User: The target is a DUF488 domain-containing protein from Pseudomonadota.

Target sequence: MTVFTIGYEGLDIDAFMSLLAEHGIETVVDIRELPLSRKPGFSKKALASVLNLSGLEYVHMVALGCPKLVRDRYQEDGNWKRYTDGFLKHLKTQKAAIDELSELAASSNCALLCYEADFNFCHRSMVANAVRDACGADVEHISATDAKTASPASLRLAFA

Starting minibinder: MEEEIKELKKELNNMIDAYDITKKKAEEQNQKILDSGLPEDSKTYKDMMKILIGLALKRISQYQQIKANAKKLKKLMKKYKKLMKKKNGQ

Predicted starting complex, target first:
């Protein structure tokens, strides 16, 4: 089985929905500690509504969010190693949430949601790795630049 | 068969044009919501968001139809190439 991750940085809700459909996602697992956004459609209530109208499930797992203290410290010092150490320490206390996520990923195509476009600098990578370690899942990071299917523009050119 | 290929190419281009219009409308609607400054729990905001979601779902459906048309066209062009080889090999 595969657990997916996706960041909405640089995406509007329309583009986000298209990426989810392209990858066959059935459940979005929101791992933001504070699920608020100025970007239309990405606050908790709005996103749940969008996904439900599209036939997808929405689950918020706040326990898998990055704690405020870890985020605030990183904002002050820019130290990614300290951030990862702090979040991994937090994650060690969240076995129940990791087990719940692993069970969910076994029964549906799940995408872990956070803000950052680059998965290498987002806690979603550490959560996905924890699921892999718990249940052997493969990890796939969805990128806005990751074209799995031909774009309409490329199809127009292919048959010109 | 040659005429059928022409018709399908025209249809594909028309579908892509419609898809591009829907995409632009979704981008414009997203900007309208952003510029409105409205609270997310207001009726007006929710109504504007429903329009955006409708456009997004329409674009997904349009893309599925484009892919189906492109697959049909590819198949027909393959068949045409085979037919022309057979005629030339006689």
């Amino acid at each position: 089985m595969t657990v997916f991750t996706i960041g909405y940085e640089g995406l509007d809700i329309d583009a986000f929905m298209s990426l989810l459909a392209e990858h066959g996602i059935e459940t979005v697992v929101d791992i933001r500690e504070l699920p608020l956004s100025r970007k239309p459609g990405f606050s908790k209530k709005a996103l749940a509504s969008v996904l439900n109208l599209s036939g997808l499930e929405y689950v918020h797992m706040v326990a898998l969010g990055c704690p405020k203290l870890v985020r605030d410290r990183y904002q002050e010092d820019g130290n990614w190693k300290r951030y990862t150490d702090g979040f991994l320490k937090h994650l060690k206390t969240q076995k129940a949430a990791i087990d719940e996520l692993s069970e969910l990923a076994a029964s549906s195509n799940c995408a872990l949601l956070c803000y950052e476009a680059d998965f290498n600098f987002c806690h979603r990578s550490m959560v996905a790795n924890a699921v892999r370690d718990a249940c052997g899942a493969d990890v796939e990071h969805i990128s806005a630049t990751d074209a799995k299917t031909a774009s309409p523009a490329s199809l127009r050119l292919a048959f010109a | 068969m040659e005429e059928e290929i022409k018709e399908l190419k025209k249809e594909l281009n028309n579908m892509i044009d419609a898809y591009d219009i829907t995409k632009k409308k979704a981008e414009e609607q997203n900007q309208k919501i952003l510029d409105s400054g409205l609270p997310e729990d207001s009726k007006t905001y929710k109504d504007m968001m429903k329009i955006l979601i409708g456009l997004a779902l329409k674009r997904i459906s349009q893309y599925q139809q484009i892919k189906a048309n492109a697959k049909k066209l590819k198949k027909l062009m393959k068949k045409y190439k085979k037919l022309m080889k057979k005629k030339n090999g006689q």

Reply: Every structure and effect here is a computed prediction, with nothing measured in a lab.

User: What does E40Y/I60E do to the binder?

Reply: It scores far below the starting design, which remains the baseline. Originally, loop residue E40 hydrogen-bonds to target S43, and I60 in helix 2 rests against target M17 and A21. Placing a charge beside those nonpolar residues may be costly, but the mutant cannot be placed reliably on the target, and either mutation could be responsible.

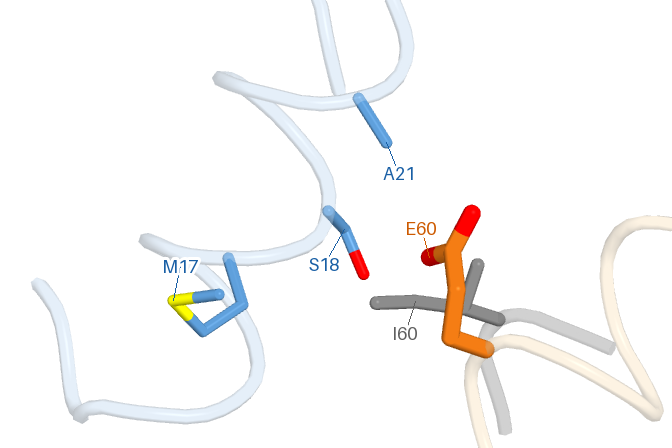
I60E near target M17, S18 and A21, with the old side chain gray, the new one orange and target residues blue. The close-ups each come from a single predicted structure, whose polar contacts are dashed; the text goes by what most predictions agree on, which may be fewer bonds.

User: What about I33M, in helix 1?

Reply: It scores level with the baseline and is not kept. Both side chains touch target P40, so this contact seems to accept a branched or a flexible hydrophobic residue. New contacts elsewhere, including binder N30 with target D12, bring no evident gain.

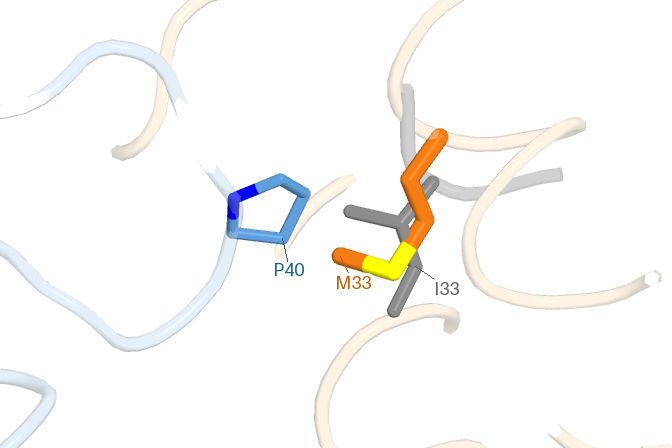
I33M beside target P40.

User: And L57E, in helix 2?

Reply: No real change is expected, so L57 stays. Leucine leans on target S54, whereas glutamate hydrogen-bonds to it. The polar bond may roughly repay the lost packing.

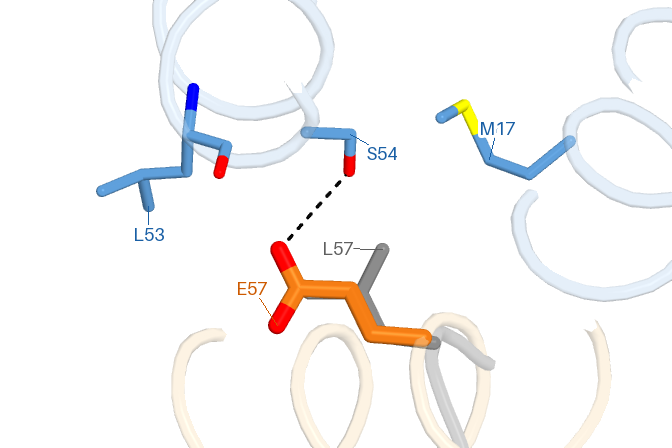
L57E with target M17, L53 and S54.

User: How does L12I/Y45L fare?

Reply: It underperforms badly in silico and is dropped. In the baseline, L12 in helix 1 meets target F159, while Y45 in helix 2 only grazes target P40 and G41. The mutant has no dependable binding geometry to inspect. Isoleucine branches closer to the backbone and might fit the aromatic ring less well, though this step cannot separate the mutations.

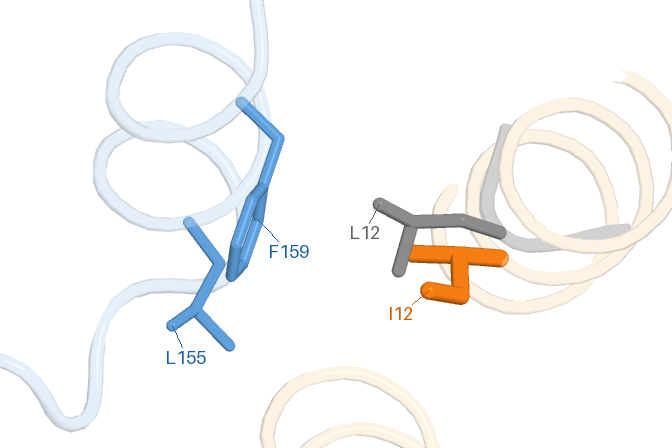
L12I near target L155 and F159.

User: What happens with D20N/I53V?

Reply: The pair scores above the baseline and replaces it. In helix 1, D20 gives up a salt bridge to target R156, which neutral N20 hardly reaches. In helix 2, the smaller V53 keeps isoleucine's contacts with target V50 and L53. Elsewhere, binder Y45 gains a hydrogen bond to the backbone of target G41, and binder Y63 settles against target A150 and S151. The benefit may come from how the helices sit, since the mutated residues' own contacts do not explain it.

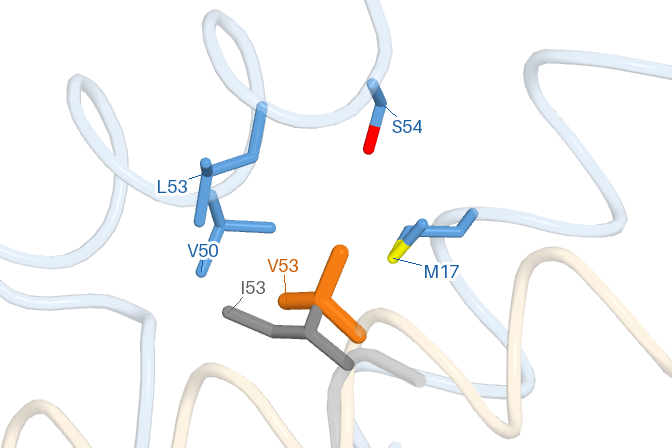
I53V among target M17, V50, L53 and S54.

User: What about I16E/Y19I, both in helix 1?

Reply: This is expected to hurt greatly, and the baseline stands. I16 lies against target P152 and R156; E16 still touches the proline and forms a salt bridge with the arginine. Y19 also touches target P152, but I19 finds no lasting partner. Binder D17 loses its salt bridge to target R156, and binder R59 its hydrogen bond to target S18. The new charge pair may merely displace an existing one while packing is lost.

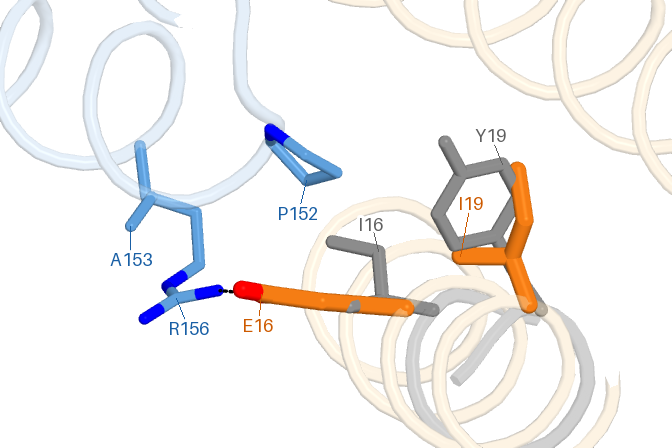
I16E/Y19I with target P152, A153 and R156.

User: And L52F, in helix 2?

Reply: It outperforms the baseline in silico and is carried forward. Leucine touches target I13, whereas phenylalanine lies against target P40, G41 and A46, and the binder shifts position. The broad ring plausibly suits the surface formed by these small residues. Binder Y19 now hydrogen-bonds to target D14, and binder N30 to the backbone of target R38, while binder I33 and L34 leave target P40. The gain belongs to one mutation but may reflect this whole rearrangement.

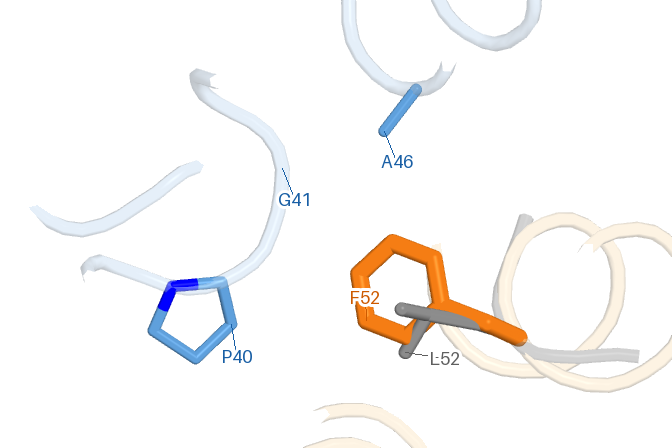
L52F with target P40, G41 and A46, the old binder overlaid on the new pose.

User: What does Y19F/Y63G do?

Reply: It scores far below the baseline, so both tyrosines stay. F19 preserves the ring contacts with target D14 and P152 but lacks the hydroxyl that bonds to D14. In helix 2, Y63 spans target D14, A15, S18 and P152, and glycine holds none of them steadily. Glycine also tends to destabilize helices, so several losses could contribute.

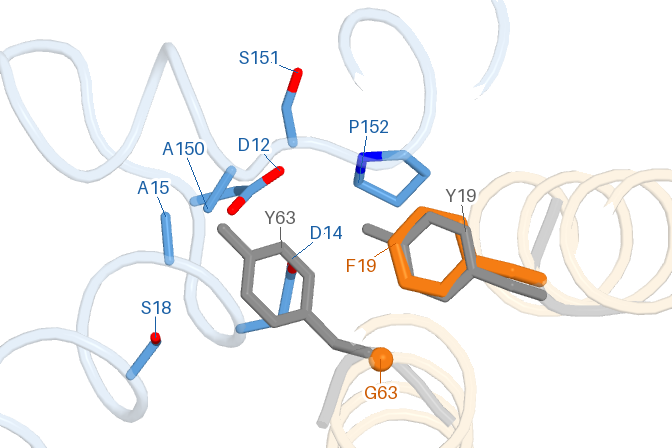
Y19F/Y63G with target D12, D14, A15, S18, A150, S151 and P152.

User: How about I66T/K67M, in helix 2?

Reply: The pair underperforms by a wide margin in silico and is discarded. T66 touches target P152 just as I66 does. K67 hydrogen-bonds to target S18 and forms a salt bridge with target E22, whereas M67 lies against target A150, P152 and L155. That packing may be a poor substitute for the polar bonds, although threonine's weaker helix preference could also matter.

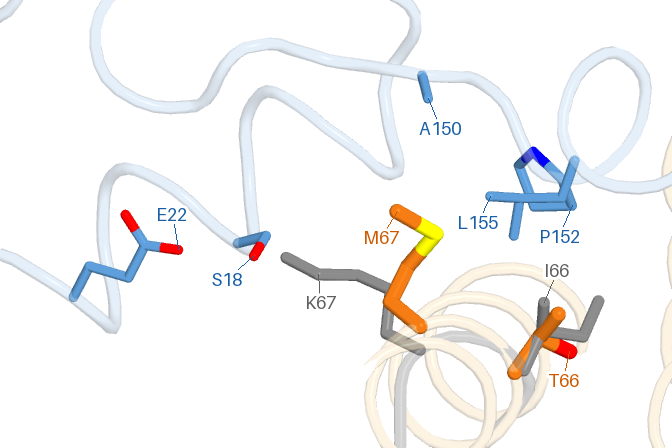
I66T/K67M near target S18, E22, A150, P152 and L155.

User: And A70G/L73E, farther along that helix?

Reply: These mutations are expected to hurt severely and are not kept. A70 contacts target L155, while G70 only brushes target F159. E73 still meets F159, as L73 does, but brings a charge to a nonpolar ring, and binder M77 loses its contact with that ring. Together they probably weaken a hydrophobic patch.

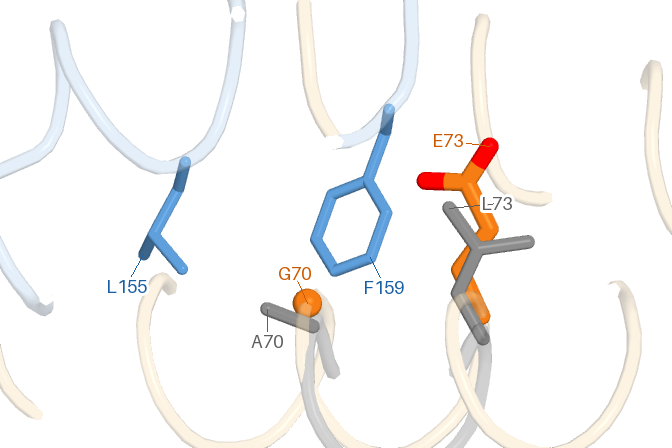
A70G/L73E beside target L155 and F159.

User: What comes of R59Q/Q64E, also in helix 2?

Reply: This step is expected to help and becomes the baseline. R59 forms salt bridges with target D12 and D14 and touches target I13; Q59 contacts just D14, with a hydrogen bond. Q64 has no consistent partner, but E64 hydrogen-bonds to target S18, and binder K67 gains contact with target T149. The new interactions may outweigh the lost salt bridges, though neither mutation can be credited alone.

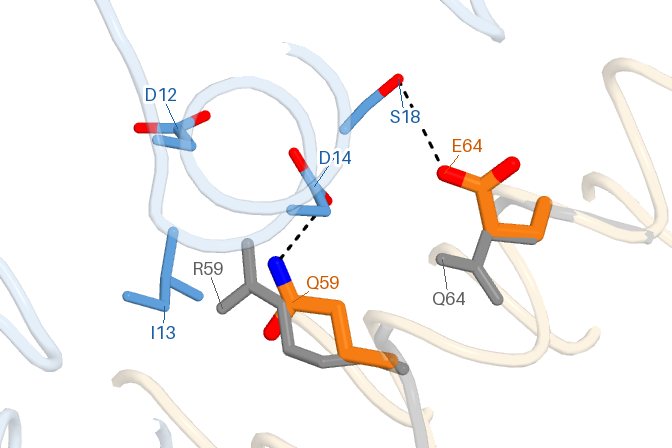
R59Q/Q64E with target D12, I13, D14 and S18.

User: What about D17N, in helix 1?

Reply: It scores about the same, and D17 is retained. The salt bridge to target R156 becomes a hydrogen bond, and binder K67 leaves target T149. A neutral polar partner for the arginine appears sufficient here.

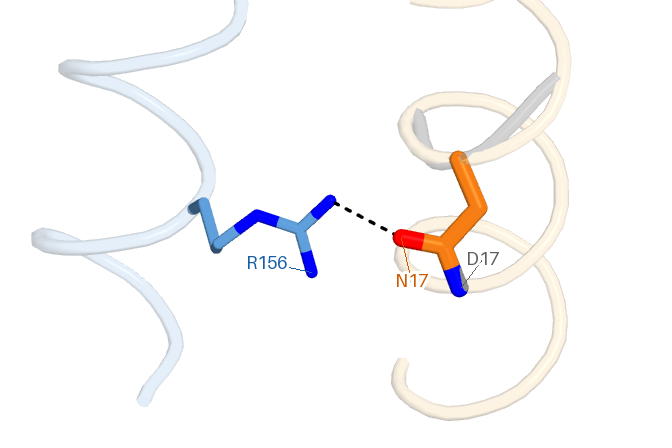
D17N beside target R156.

User: How does F52V/A56G do?

Reply: It scores below the baseline and is set aside. Valine scarcely reaches target P40, G41 and A46, which F52 covers. One helical turn away, A56 skims target V50 and G56 skims target I13. Helix 1 gains contacts with target D12 and P40, but binder E64 and K67 lose their bonds to target S18 and E22, respectively. The smaller side chains may seat helix 2 less well.

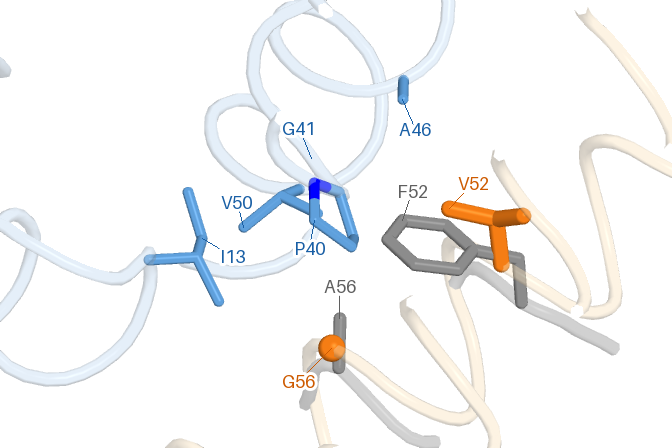
F52V/A56G with target I13, P40, G41, A46 and V50.

User: And I16V/Y45L?

Reply: The prediction is essentially unchanged, so the baseline stays. V16 keeps isoleucine's contacts with target P152 and R156. Y45 only grazes target K45, so little seems lost when L45 makes no stable contact. This tolerance casts suspicion on L12I in the earlier L12I/Y45L step, although the binder has shifted since then.

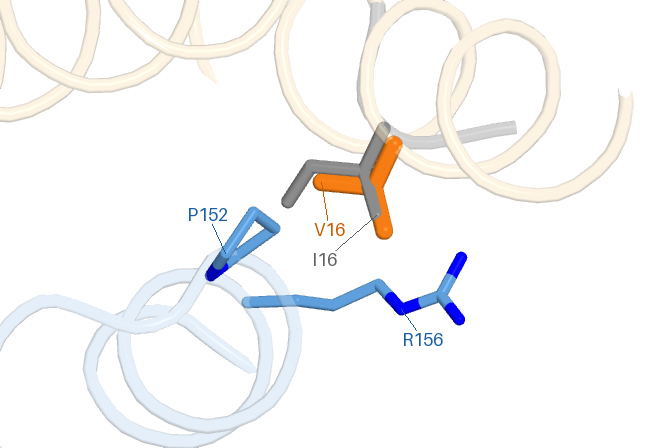
I16V against target P152 and R156.

User: What does Q59R/K67T give?

Reply: It underperforms in silico and is not adopted. R59 regains its salt bridges to target D12 and D14. T67 keeps contact with target T149 but loses lysine's bonds to target S18 and E22, and binder I60 leaves target I13 and D14. Both steps that replace K67 fare worse, suggesting that its reach and charge matter, but each includes another mutation.

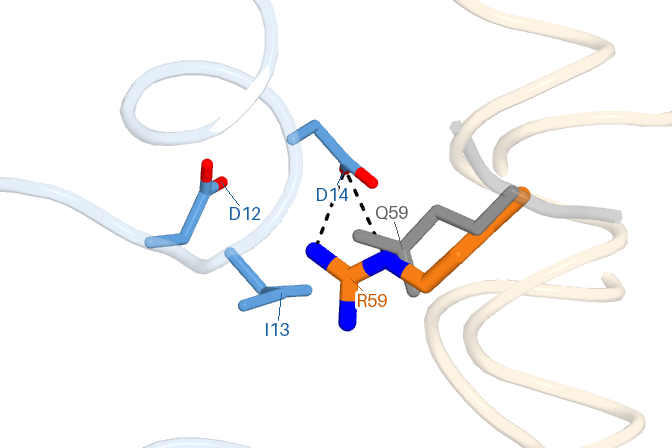
Q59R with target D12, I13 and D14.

User: What about N13E, in helix 1?

Reply: It is on a par with the baseline, so N13 stays. Asparagine's hydrogen bond to target R156 gives way to a salt bridge and packing, while binder K67 loses touch with target T149. With binder D17 already paired to that arginine, another acid may add little.

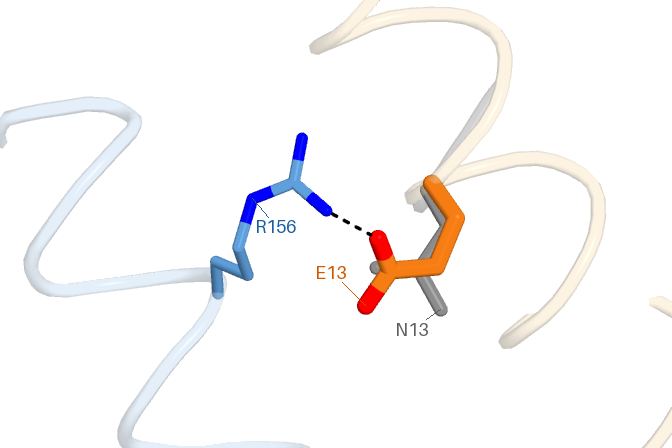
N13E beside target R156.

User: Which design is best overall?

Reply: The one carrying D20N/L52F/I53V/R59Q/Q64E, which scores far above the start and has a confidently predicted interface.

Its sequence: MEEEIKELKKELNNMIDAYNITKKKAEEQNQKILDSGLPEDSKTYKDMMKIFVGLALKQISQYEQIKANAKKLKKLMKKYKKLMKKKNGQ

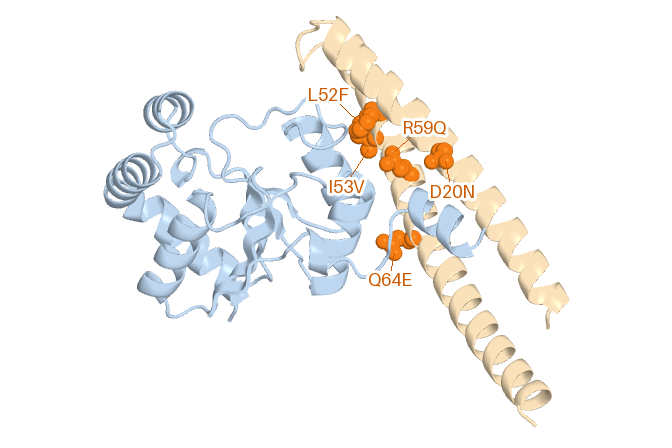
The final complex, with the target pale blue, the binder pale orange and side chains that differ from the start as orange spheres.

User: What does this target want from a binder?

Reply: The predictions favor an aromatic ring at binder position 52 against target P40, G41 and A46, the only gain traced to a single mutation. Paired mutations suggest keeping binder Y19 and Y63 across target D14 and P152, and nonpolar binder L12, A70 and L73 around target L155 and F159. At binder position 16, isoleucine or valine appears to serve against target P152 and R156.

Among polar contacts, the predictions favor binder K67 reaching target S18 and E22, and the combination of Q59 and E64 hydrogen-bonding to target D14 and S18. Binder N20 and V53 are likewise supported only as a pair. Target R156 accepts either an amide or an acid at binder positions 13 and 17, so extra salt bridges are no guarantee of a gain.

With the caution that these mutations come in pairs, the predictions argue against acids at the hydrophobic binder positions 16, 60 and 73, against glycine along helix 2, and against trimming the aromatic side chains that cover the target's surface.